# Recognizing a mixed surface: a nanobody against dihydrolipoamide dehydrogenase

A surface that mixes hydrocarbon with charge poses two chemical problems at once. Its nonpolar groups must be covered closely enough to exclude water, while its polar groups need partners for any water they lose. The surface here belongs to a segment of dihydrolipoamide dehydrogenase, and the binder is a nanobody.

Target sequence: MQPYPFHFARQGVEYTIGKFPFAANSRAKCNNDTDGLVKVLADKHTDRLLGAHLIGPAAGELINEAALAMEYGASCEDVARVCHAHPTCSEAFREANLAAYFGKPINF

Starting nanobody: QVQLVESGGGLVQAGGSLRLSCAASGFTVRRNDMHWYRQAPGKEREWVAAINGGRPRPHYADSVKGRFTISRDNAKNTVYLQMNSLKPEDTAVYYCNVVRVINIFGPENYWGQGTQVTVSA

This is the structural model for those sequences.
């Protein structure tokens, strides 16, 4: 289930998006199961992980990592700093969080 | 029924200080990201500062960094914006905003009614 775009725009939540295609993930490539992507939403100002959308290999398993991270108030940086085992599909989730983190404005 | 009530605005001379408060009900500030925005007449709303829920990591717009400090009091369920070295350019209505993450697909947010800050030259 995806959040509605008008919901975010109307409420004024400013966010960045991080994406990572499973086509670029080592485990997915080894399994010849490369369709789909991970998309995460991060608060533009706080880096808080606001939402996650996963379509592809192991999406049902990976969504639980997203749920746990969000329950404990993780930022995208928090997820990206955690070692993810190689090669795993979960690296795609880490990479999406890293992409969202680097898209965040620098506080200078 | 989420509510945010801002207070502490007023008229102050340039170089002065004000402390804004945002009293929250219907949720806990400890668990939710809290933001301050401002809007000056004829201008678009501008983000000012935020504090994460959980571990309190403060964030500031470049225009206020070093002059403003955001903090929270979990026991009073209140967020503060300490504004020092105020400039006429800081004149605006200041709004408190909560961003709540209640499921994995997207956030909800809510706004207060605002408090006027006027900085005279």
């Amino acid at each position: 289930m995806q959040p509605y775009p008008f919901h975010f725009a109307r409420q004024g939540v400013e966010y960045t998006i991080g994406k990572f295609p499973f086509a670029a993930n080592s485990r997915a490539k080894c399994n010849n199961d490369t369709d789909g992507l991970v998309k995460v939403l991060a608060d533009k100002h706080t880096d808080r992980l606001l939402g996650a959308h996963l379509i592809g290999p192991a999406a049902g398993e990976l969504i639980n990592e997203a749920a746990l991270a969000m329950e404990y108030g993780a930022s995208c940086e928090d997820v990206a700093r955690v070692c993810h085992a190689h090669p795993t599909c979960s690296e795609a989730f880490r990479e999406a969080n890293l992409a969202a983190y680097f898209g965040k404005p620098i506080n200078f | 029924q989420v509510q945010l009530v801002e207070s502490g605005g007023g008229l102050v001379q340039a170089g002065g200080s004000l402390r804004l408060s945002c009293a929250a009900s219907g949720f806990t500030v400890r668990r939710n990201d809290m933001h301050w925005y401002r809007q000056a007449p004829g201008k678009e709303r501008e983000w000012v500062a935020a504090i994460n829920g959980g571990r309190p990591r403060p964030h500031y717009a470049d225009s206020v960094k070093g002059r403003f400090t955001i903090s929270r009091d979990n026991a009073k369920n209140t967020v503060y914006l300490q504004m020092n070295s105020l400039k006429p350019e800081d004149t605006a209505v200041y709004y408190c905003n909560v961003v709540r993450v209640i499921n994995i697909f997207g956030p909800e947010n809510y706004w207060g009614q605002g408090t006027q800050v006027t900085v005279s030259a």

Structures and outcomes alike are computed rather than measured, each effect being inferred from a modelled interface. Numbering is sequential along each chain, following no antibody scheme.

At the outset, the nanobody's CDR1 and CDR2 loops face a polar patch around target Thr46 and Arg48. CDR3 lies over target Phe8, Val13, Leu50, Ile63 and Met70. Every replacement is made in the nanobody, and each mutant is built from and compared with the running best, initially the starting design.

## Mutant 1

The replacements p.Val101Ile + p.Gly106Ala + p.Pro107Val all fall in CDR3. Val101 rests on target Leu50 and Met70, Gly106 grazes Leu50 and Gly51, and Pro107 covers Phe8, Val13 and Leu50. Relative to the running best, the mutant is predicted to bind better, and it takes over.

Ile101 additionally reaches target Arg48, while Val107 keeps only Phe8 and Ala106 brushes it. Extra hydrocarbon at 101 or release of the proline constraint may help, but their shares cannot be separated.

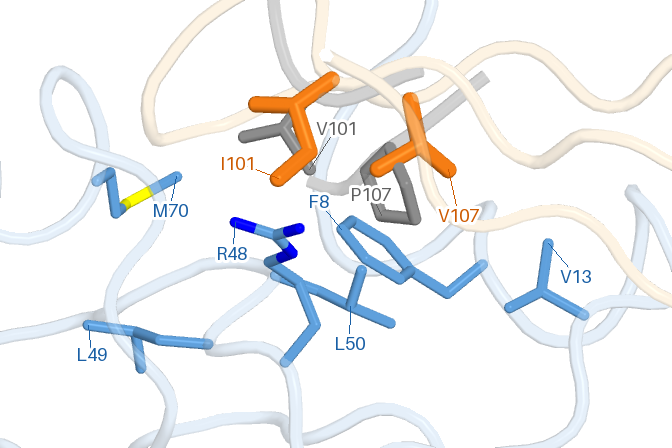
Replacements p.Pro107Val and p.Val101Ile near target Phe8, Arg48, Leu50 and Met70, with old side chains gray, new ones orange and target residues blue. Dashes in these pictures mark polar contacts in a single prediction; the text counts only contacts that most of the models share.

## Mutant 2

In p.Asp33Ile + p.Ile104Ser + p.Val107Pro, CDR1's Asp33 starts out salt-bridged to target Arg48 and hydrogen-bonded to Thr46. Ile104 pairs its backbone with target Ala52 and packs against Ile63, Ala66 and Met70; Val107 touches Phe8. The combination is predicted to weaken binding and is dropped.

The nanobody shifts. Ile33 cannot pair charges, Ser104 loses the backbone bond and helix packing, and Pro107 meets target Leu41 and Leu50. Losing two anchors together is a plausible cause.

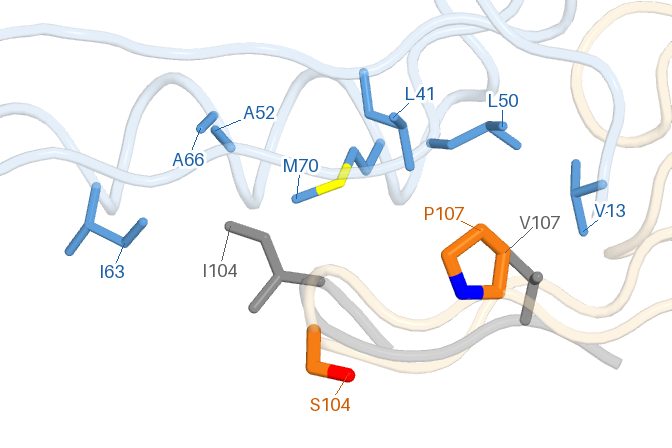
Replacements p.Ile104Ser and p.Val107Pro with target Leu50, Ala52, Ile63 and Met70.

## Mutant 3

The pair p.Phe105Tyr + p.Asn109Ser alters CDR3, where Phe105 lies against target His53, and Asn109 hydrogen-bonds to the Gln11 backbone and touches Val13. Mutant and running best are expected to bind about equally, so mutant 1 stays.

Tyr105 adds target Pro3 and Ile63, while Ser109 keeps the hydrogen bond but leaves Val13. The changes may be small or may cancel.

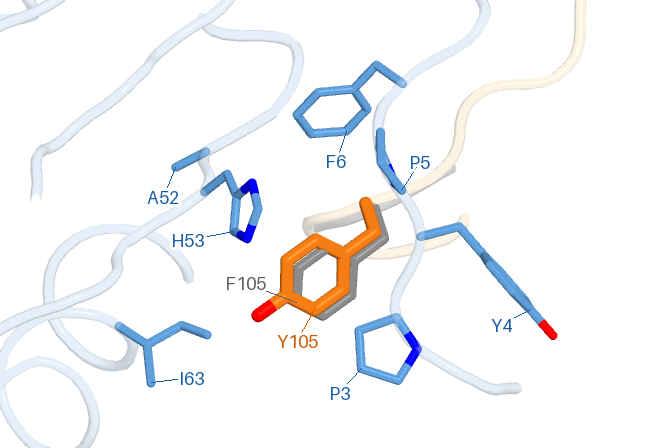
Replacement p.Phe105Tyr among target Pro3, His53 and Ile63.

## Mutant 4

With p.Val99Pro + p.Phe105Leu, the CDR3 contacts in question are Val99 on target Val13 and Phe105 on His53. Introduced into the running best, the pair produces essentially no change in predicted binding and is not kept.

Pro99 still covers target Val13, Leu105 only skims its neighbors, and nanobody Val107 gains Leu50. An aromatic ring at 105 appears dispensable.

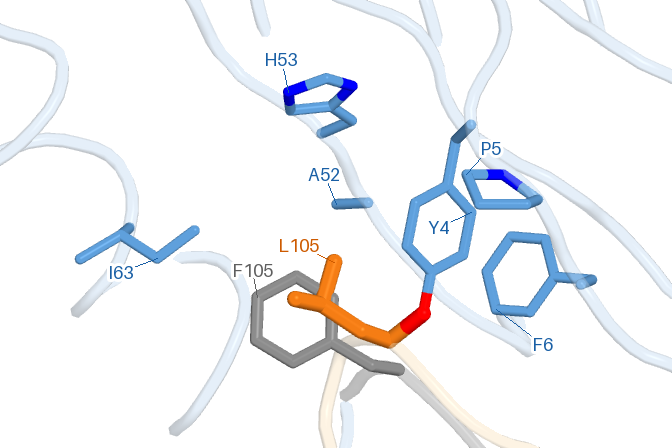
Replacement p.Phe105Leu near target Pro5, Phe6, Ala52 and His53.

## Mutant 5

The set p.Asn52Ser + p.Ile101Val + p.Val107Pro alters CDR2's Asn52, hydrogen-bonded to the target Thr46 backbone, along with Ile101 on Arg48, Leu50 and Met70, and Val107 on Phe8. Following these replacements, modelled binding is reduced, and mutant 1 stands.

Ser52 hardly reaches target Thr46, Val101 loses Arg48, and Pro107 trades Phe8 for Leu50. Undoing two earlier replacements may explain the loss, although the serine could contribute.

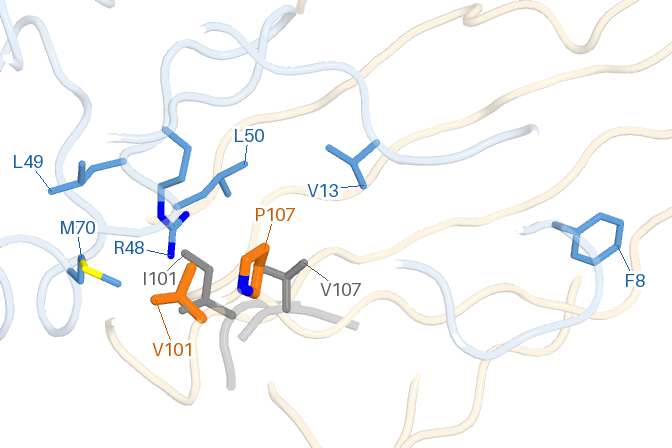
Replacements p.Val107Pro and p.Ile101Val with target Phe8, Arg48, Leu50 and Met70.

## Mutant 6

The binder is changed by p.Ala50Lys + p.Gly53Leu in CDR2, where Ala50 lightly touches target Thr46 and Gly53 just reaches Arg48. What follows for predicted binding is severe impairment, and the mutant is discarded.

No reliable arrangement of the complex emerges. Light contact need not mean spare room: either larger side chain could crowd the interface, and lysine adds a charge that is costly to bury.

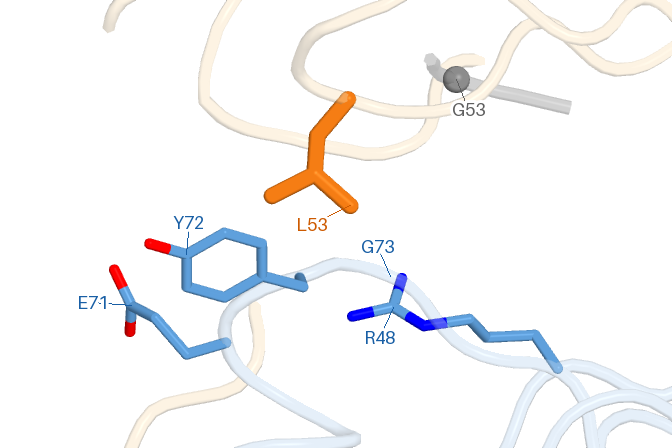
Replacement p.Gly53Leu with target Arg48, Glu71 and Tyr72.

## Mutant 7

In p.Val99Ile + p.Ala106Gly + p.Asn109Ser, Val99 starts on target Val13, Ala106 at the edge of Phe8, and Asn109 against Gln11 and Val13. Relative to the running best, this mutant is expected to bind much the same and does not displace it.

Ile99 retains target Val13, Gly106 brushes Tyr4, and Ser109 hydrogen-bonds to Gln11. The methyl group at 106 seems to matter little.

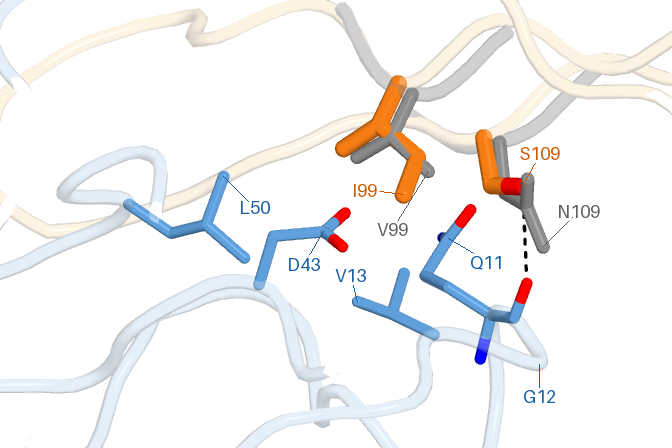
Replacements p.Asn109Ser and p.Val99Ile beside target Gln11 and Val13.

## Mutant 8

The replacements p.Asn52Tyr + p.His59Tyr + p.Val107Arg affect two CDR2 hydrogen bonds, from Asn52 and His59 to the backbone of target Thr46 and His45 respectively, and Val107's contact with Phe8. They are predicted to weaken binding greatly and are set aside.

The model finds no dependable placement. Bulky rings beside the target loop, or a charge facing nonpolar Phe8, could each be responsible.

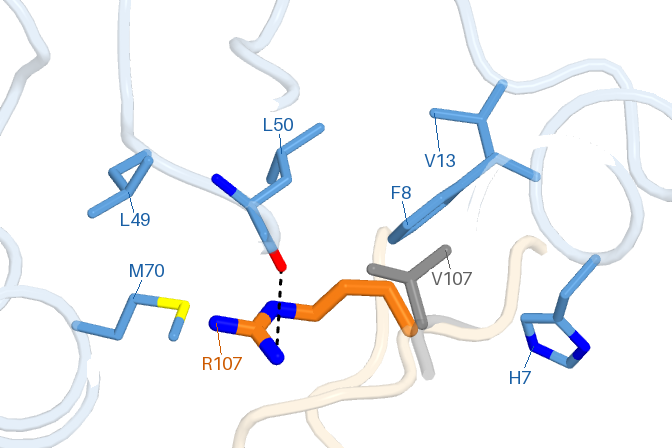
Replacement p.Val107Arg near target Phe8, Val13 and Leu50.

## Mutant 9

The pair p.Asn52Ile + p.Asn109Ser exchanges two amides that hydrogen-bond to target backbone, at Thr46 and Gln11 respectively. Against the running best, computed binding is about level, so mutant 1 remains.

Ile52 packs on target Thr46 and Arg48, and Ser109 holds Gln11. Nanobody Asp33 and His35 each lose a hydrogen bond as Phe105 gains packing. Nonpolar contact may be compensating for polar contact.

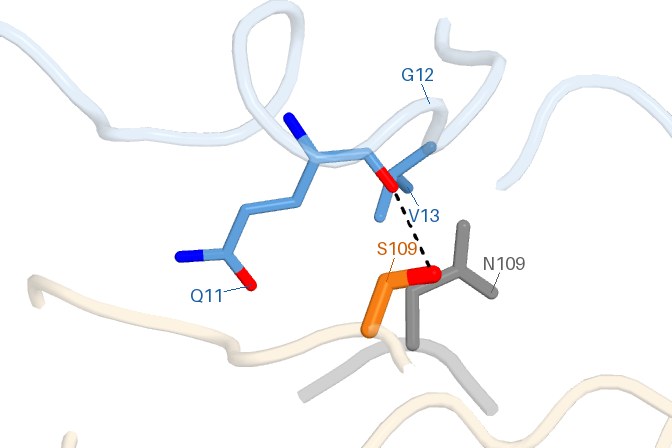
Replacement p.Asn109Ser beside target Gln11, Gly12 and Val13.

## Mutant 10

With p.Asp33Arg + p.Arg57Gln, two salt bridges are involved: Asp33 to target Arg48, and CDR2's Arg57 to target Asp78. Introduced into the running best, the pair produces a large loss in predicted binding and is abandoned.

No trustworthy complex results. Arg33 would probably repel target Arg48, and neutral Gln57 cannot form an ion pair, so both replacements are suspect.

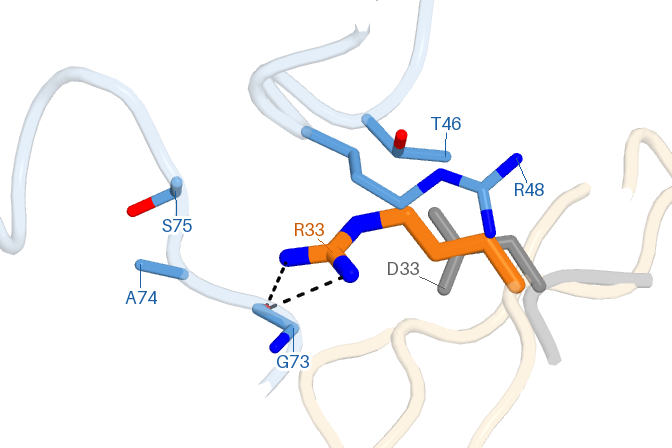
Replacement p.Asp33Arg with target Thr46, Arg48 and Ser75.

## Mutant 11

The CDR2 pair p.Asn52Thr + p.Gly54Ile alters Asn52, bonded to the target Thr46 backbone, and Gly54, which has no persistent contact. Following these replacements, modelled binding is enhanced, and this becomes the running best.

Thr52 packs on target Thr46, and Ile54 covers Tyr72 and Gly73. Nanobody Phe105 and Val107 gain Ile63 and Leu50 respectively, while Asp33 leaves Thr46. The new nonpolar patch is a likely contributor, though neither replacement is tested alone.

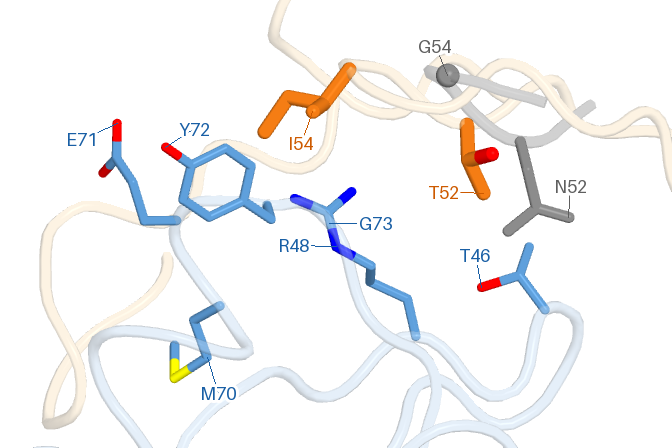
Replacements p.Gly54Ile and p.Asn52Thr with target Thr46, Tyr72 and Gly73.

## Mutant 12

The binder is changed by p.Ala50Val + p.Ile104Leu. Ala50 grazes target Thr46, while Ile104 bonds to the Ala52 backbone and rests on Ile63 and Met70. The predicted consequence is impairment, leaving mutant 11 in place.

Val50 presses on target Thr46, and Leu104 keeps its anchor while adding Ala66 and Ala67. However, nanobody Asp33, His59 and Phe105 each lose a packing partner. Added bulk at 50 may disturb the fit, but the contacts do not settle the cause.

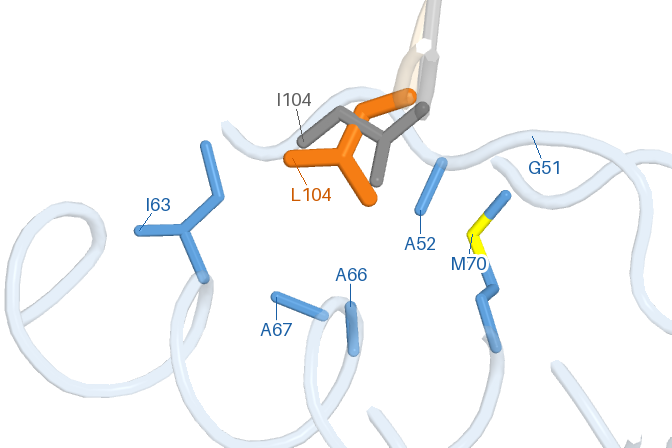
Replacement p.Ile104Leu among target Ala52, Ile63, Ala67 and Met70.

## Mutant 13

In p.Thr52Ser + p.Ile54Trp + p.Arg55Lys, Thr52 starts on target Thr46, Ile54 on Tyr72 and Gly73, and Arg55 salt-bridged to Asp78. Relative to the running best, the mutant is predicted to bind about as well and is not adopted.

Trp54 covers the same patch, Ser52 makes only slight contact, and Lys55 disengages. Position 54 apparently accepts very different nonpolar shapes, and the bridge from 55 seems expendable.

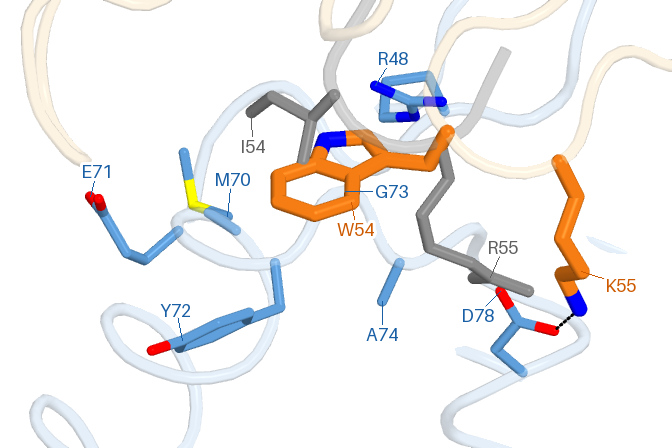
Replacements p.Ile54Trp and p.Arg55Lys near target Tyr72, Gly73 and Asp78.

## Mutant 14

The CDR3 pair p.Asn103Ile + p.Val107Tyr alters Asn103, which skims target Leu50 and Met70, and Val107, which sits on Phe8 and Leu50. It is predicted to weaken binding and is not retained.

Ile103 finds no lasting partner. Tyr107 keeps target Phe8 and bonds through its backbone to Gln11, but leaves Leu50. The ring may fit less well than compact valine.

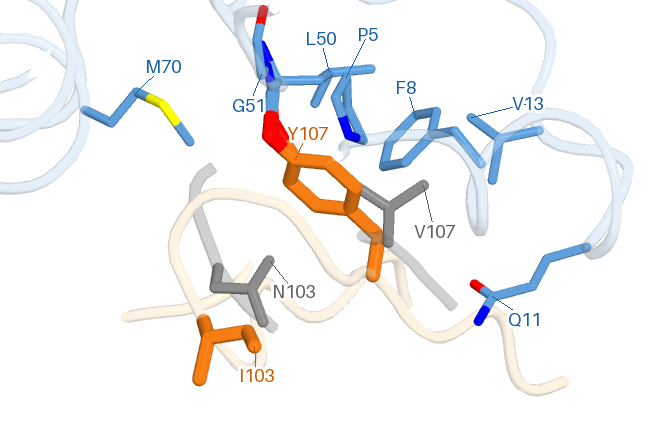
Replacements p.Val107Tyr and p.Asn103Ile with target Phe8, Gln11, Leu50 and Met70.

## Mutant 15

The set p.Ala50Met + p.Val107Gly + p.Glu108Phe involves Ala50 at the edge of target Thr46, Val107 on Phe8 and Leu50, and CDR3's Glu108 just touching Gln11. Compared with the running best, the mutant is expected to bind far more weakly and is dropped.

The nanobody moves, and its Tyr37 loses a hydrogen bond to target Glu14. Met50 meets Thr46, Gly107 makes only a backbone bond to His7, and Phe108 contributes little contact. Crowding at 50 and lost packing at 107 are both plausible causes.

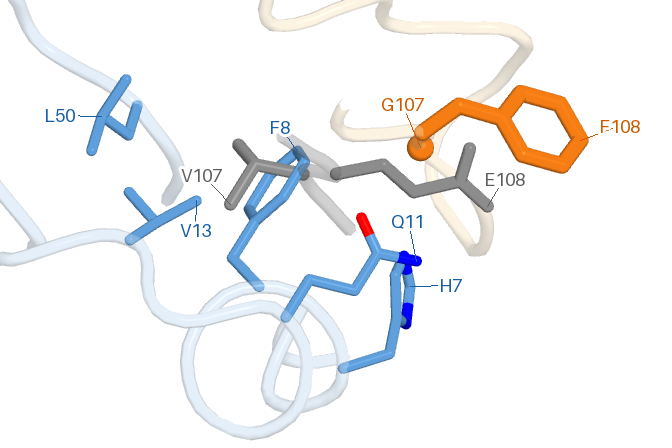
Replacements p.Val107Gly and p.Glu108Phe near target His7, Phe8 and Gln11.

## Mutant 16

With p.Thr52Ser + p.Val107Ile + p.Asn109Thr, the starting contacts are Thr52 on target Thr46, Val107 on Phe8 and Leu50, and Asn109 bonded to Gln11. Introduced into the running best, the set produces a loss in computed binding, so mutant 11 stays.

Ser52 keeps target Thr46, Ile107 trades Leu50 for Val13, and Thr109 loses the hydrogen bond. Nanobody Ile54 also leaves Gly73. No single contact clearly explains the result.

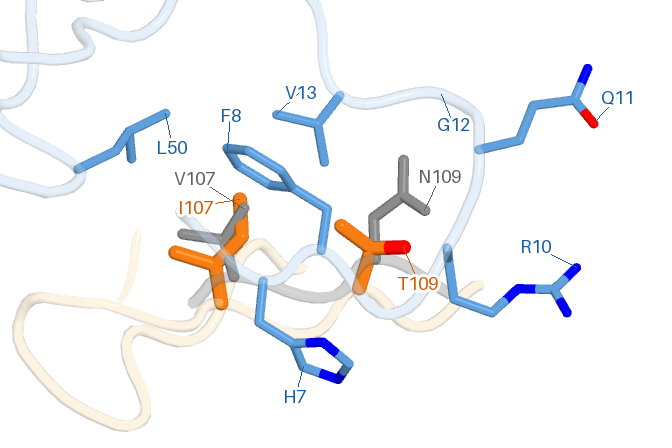
Replacements p.Val107Ile and p.Asn109Thr with target Phe8, Gln11, Val13 and Leu50.

## Mutant 17

In p.Arg31Lys + p.Arg55Lys + p.Ile104Tyr, CDR1's Arg31 starts paired with target Glu71, Arg55 with Asp78, and Ile104 against Ala52, Ile63 and Met70. Following these replacements, predicted binding is virtually unaltered, and the running best stands.

Lys31 loses its bridge, whereas Lys55 keeps one. Tyr104 preserves the backbone bond and packs on target Ile63 and Ala67, suggesting that this site can accommodate a ring.

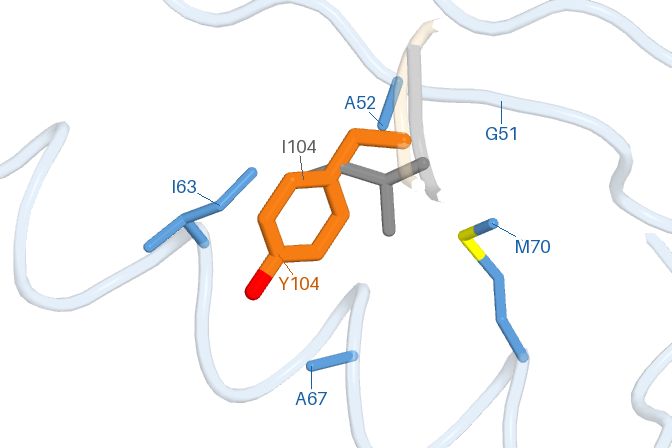
Replacement p.Ile104Tyr among target Ala52, Ile63, Ala67 and Met70.

## Mutant 18

The binder is changed by p.Pro56Gly + p.Pro58Ile + p.Asn109Ser. Neither CDR2 proline has a stable target contact, while Asn109 bonds to target Gln11 and touches Val13. What follows for predicted binding is enhancement, and the mutant becomes the running best.

Gly56 and Ile58 remain off the target, and Ser109 only brushes it. Nanobody Arg55 exchanges its Asp78 bridge for packing on Gly73, and Val99 gains Val13. These contacts do not explain the gain. Since Ser109 appears in three neutral mutants, a reshaped CDR2 is the likelier source.

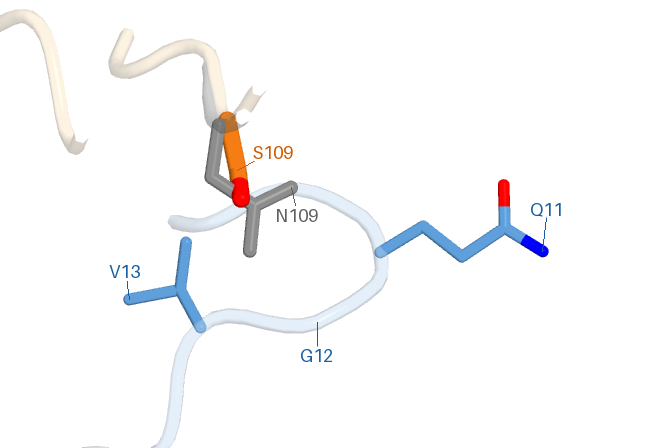
Replacement p.Asn109Ser with target Gln11, Gly12 and Val13.

## The resulting design

Mutant 18 is the overall best, combining the replacements of mutants 1, 11 and 18. Its interface is modelled with confidence, and it is predicted to bind far better than the starting nanobody.

Final sequence: QVQLVESGGGLVQAGGSLRLSCAASGFTVRRNDMHWYRQAPGKEREWVAAITGIRGRIHYADSVKGRFTISRDNAKNTVYLQMNSLKPEDTAVYYCNVVRIINIFAVESYWGQGTQVTVSA

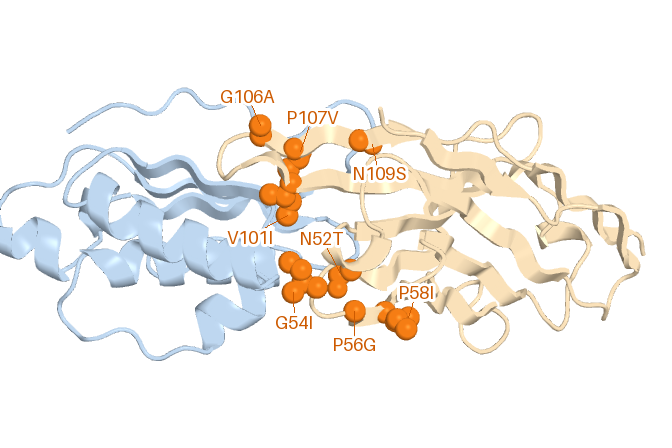
The whole final complex, with the target pale blue, the nanobody pale orange and side chains that differ from the start shown as orange spheres.

## What this target wants

The predictions favor nonpolar coverage by CDR3: isoleucine at 101 against target Arg48 and Leu50, compact valine at 107 against Phe8, and a large side chain at 104 against the Ile63 helix, with its backbone bonded to Ala52. In CDR2 they favor threonine at 52 against target Thr46, a nonpolar group at 54 over Tyr72 and Gly73, and replacement of the prolines at 56 and 58.

The favored design also keeps complementary charges, with nanobody Asp33 facing target Arg48 and nanobody Arg57 facing target Asp78. Nanobody His35 and Tyr37 supply hydrogen bonds to target Asp43 and Glu14. Binder positions 31, 55, 99, 105 and 106 appear more forgiving.

The predictions argue against enlarging nanobody Ala50 or Gly53, removing the negative charge at 33, shrinking 104 to serine, or departing from valine at 107. Because every mutant carries several replacements, these preferences are inferences from combinations.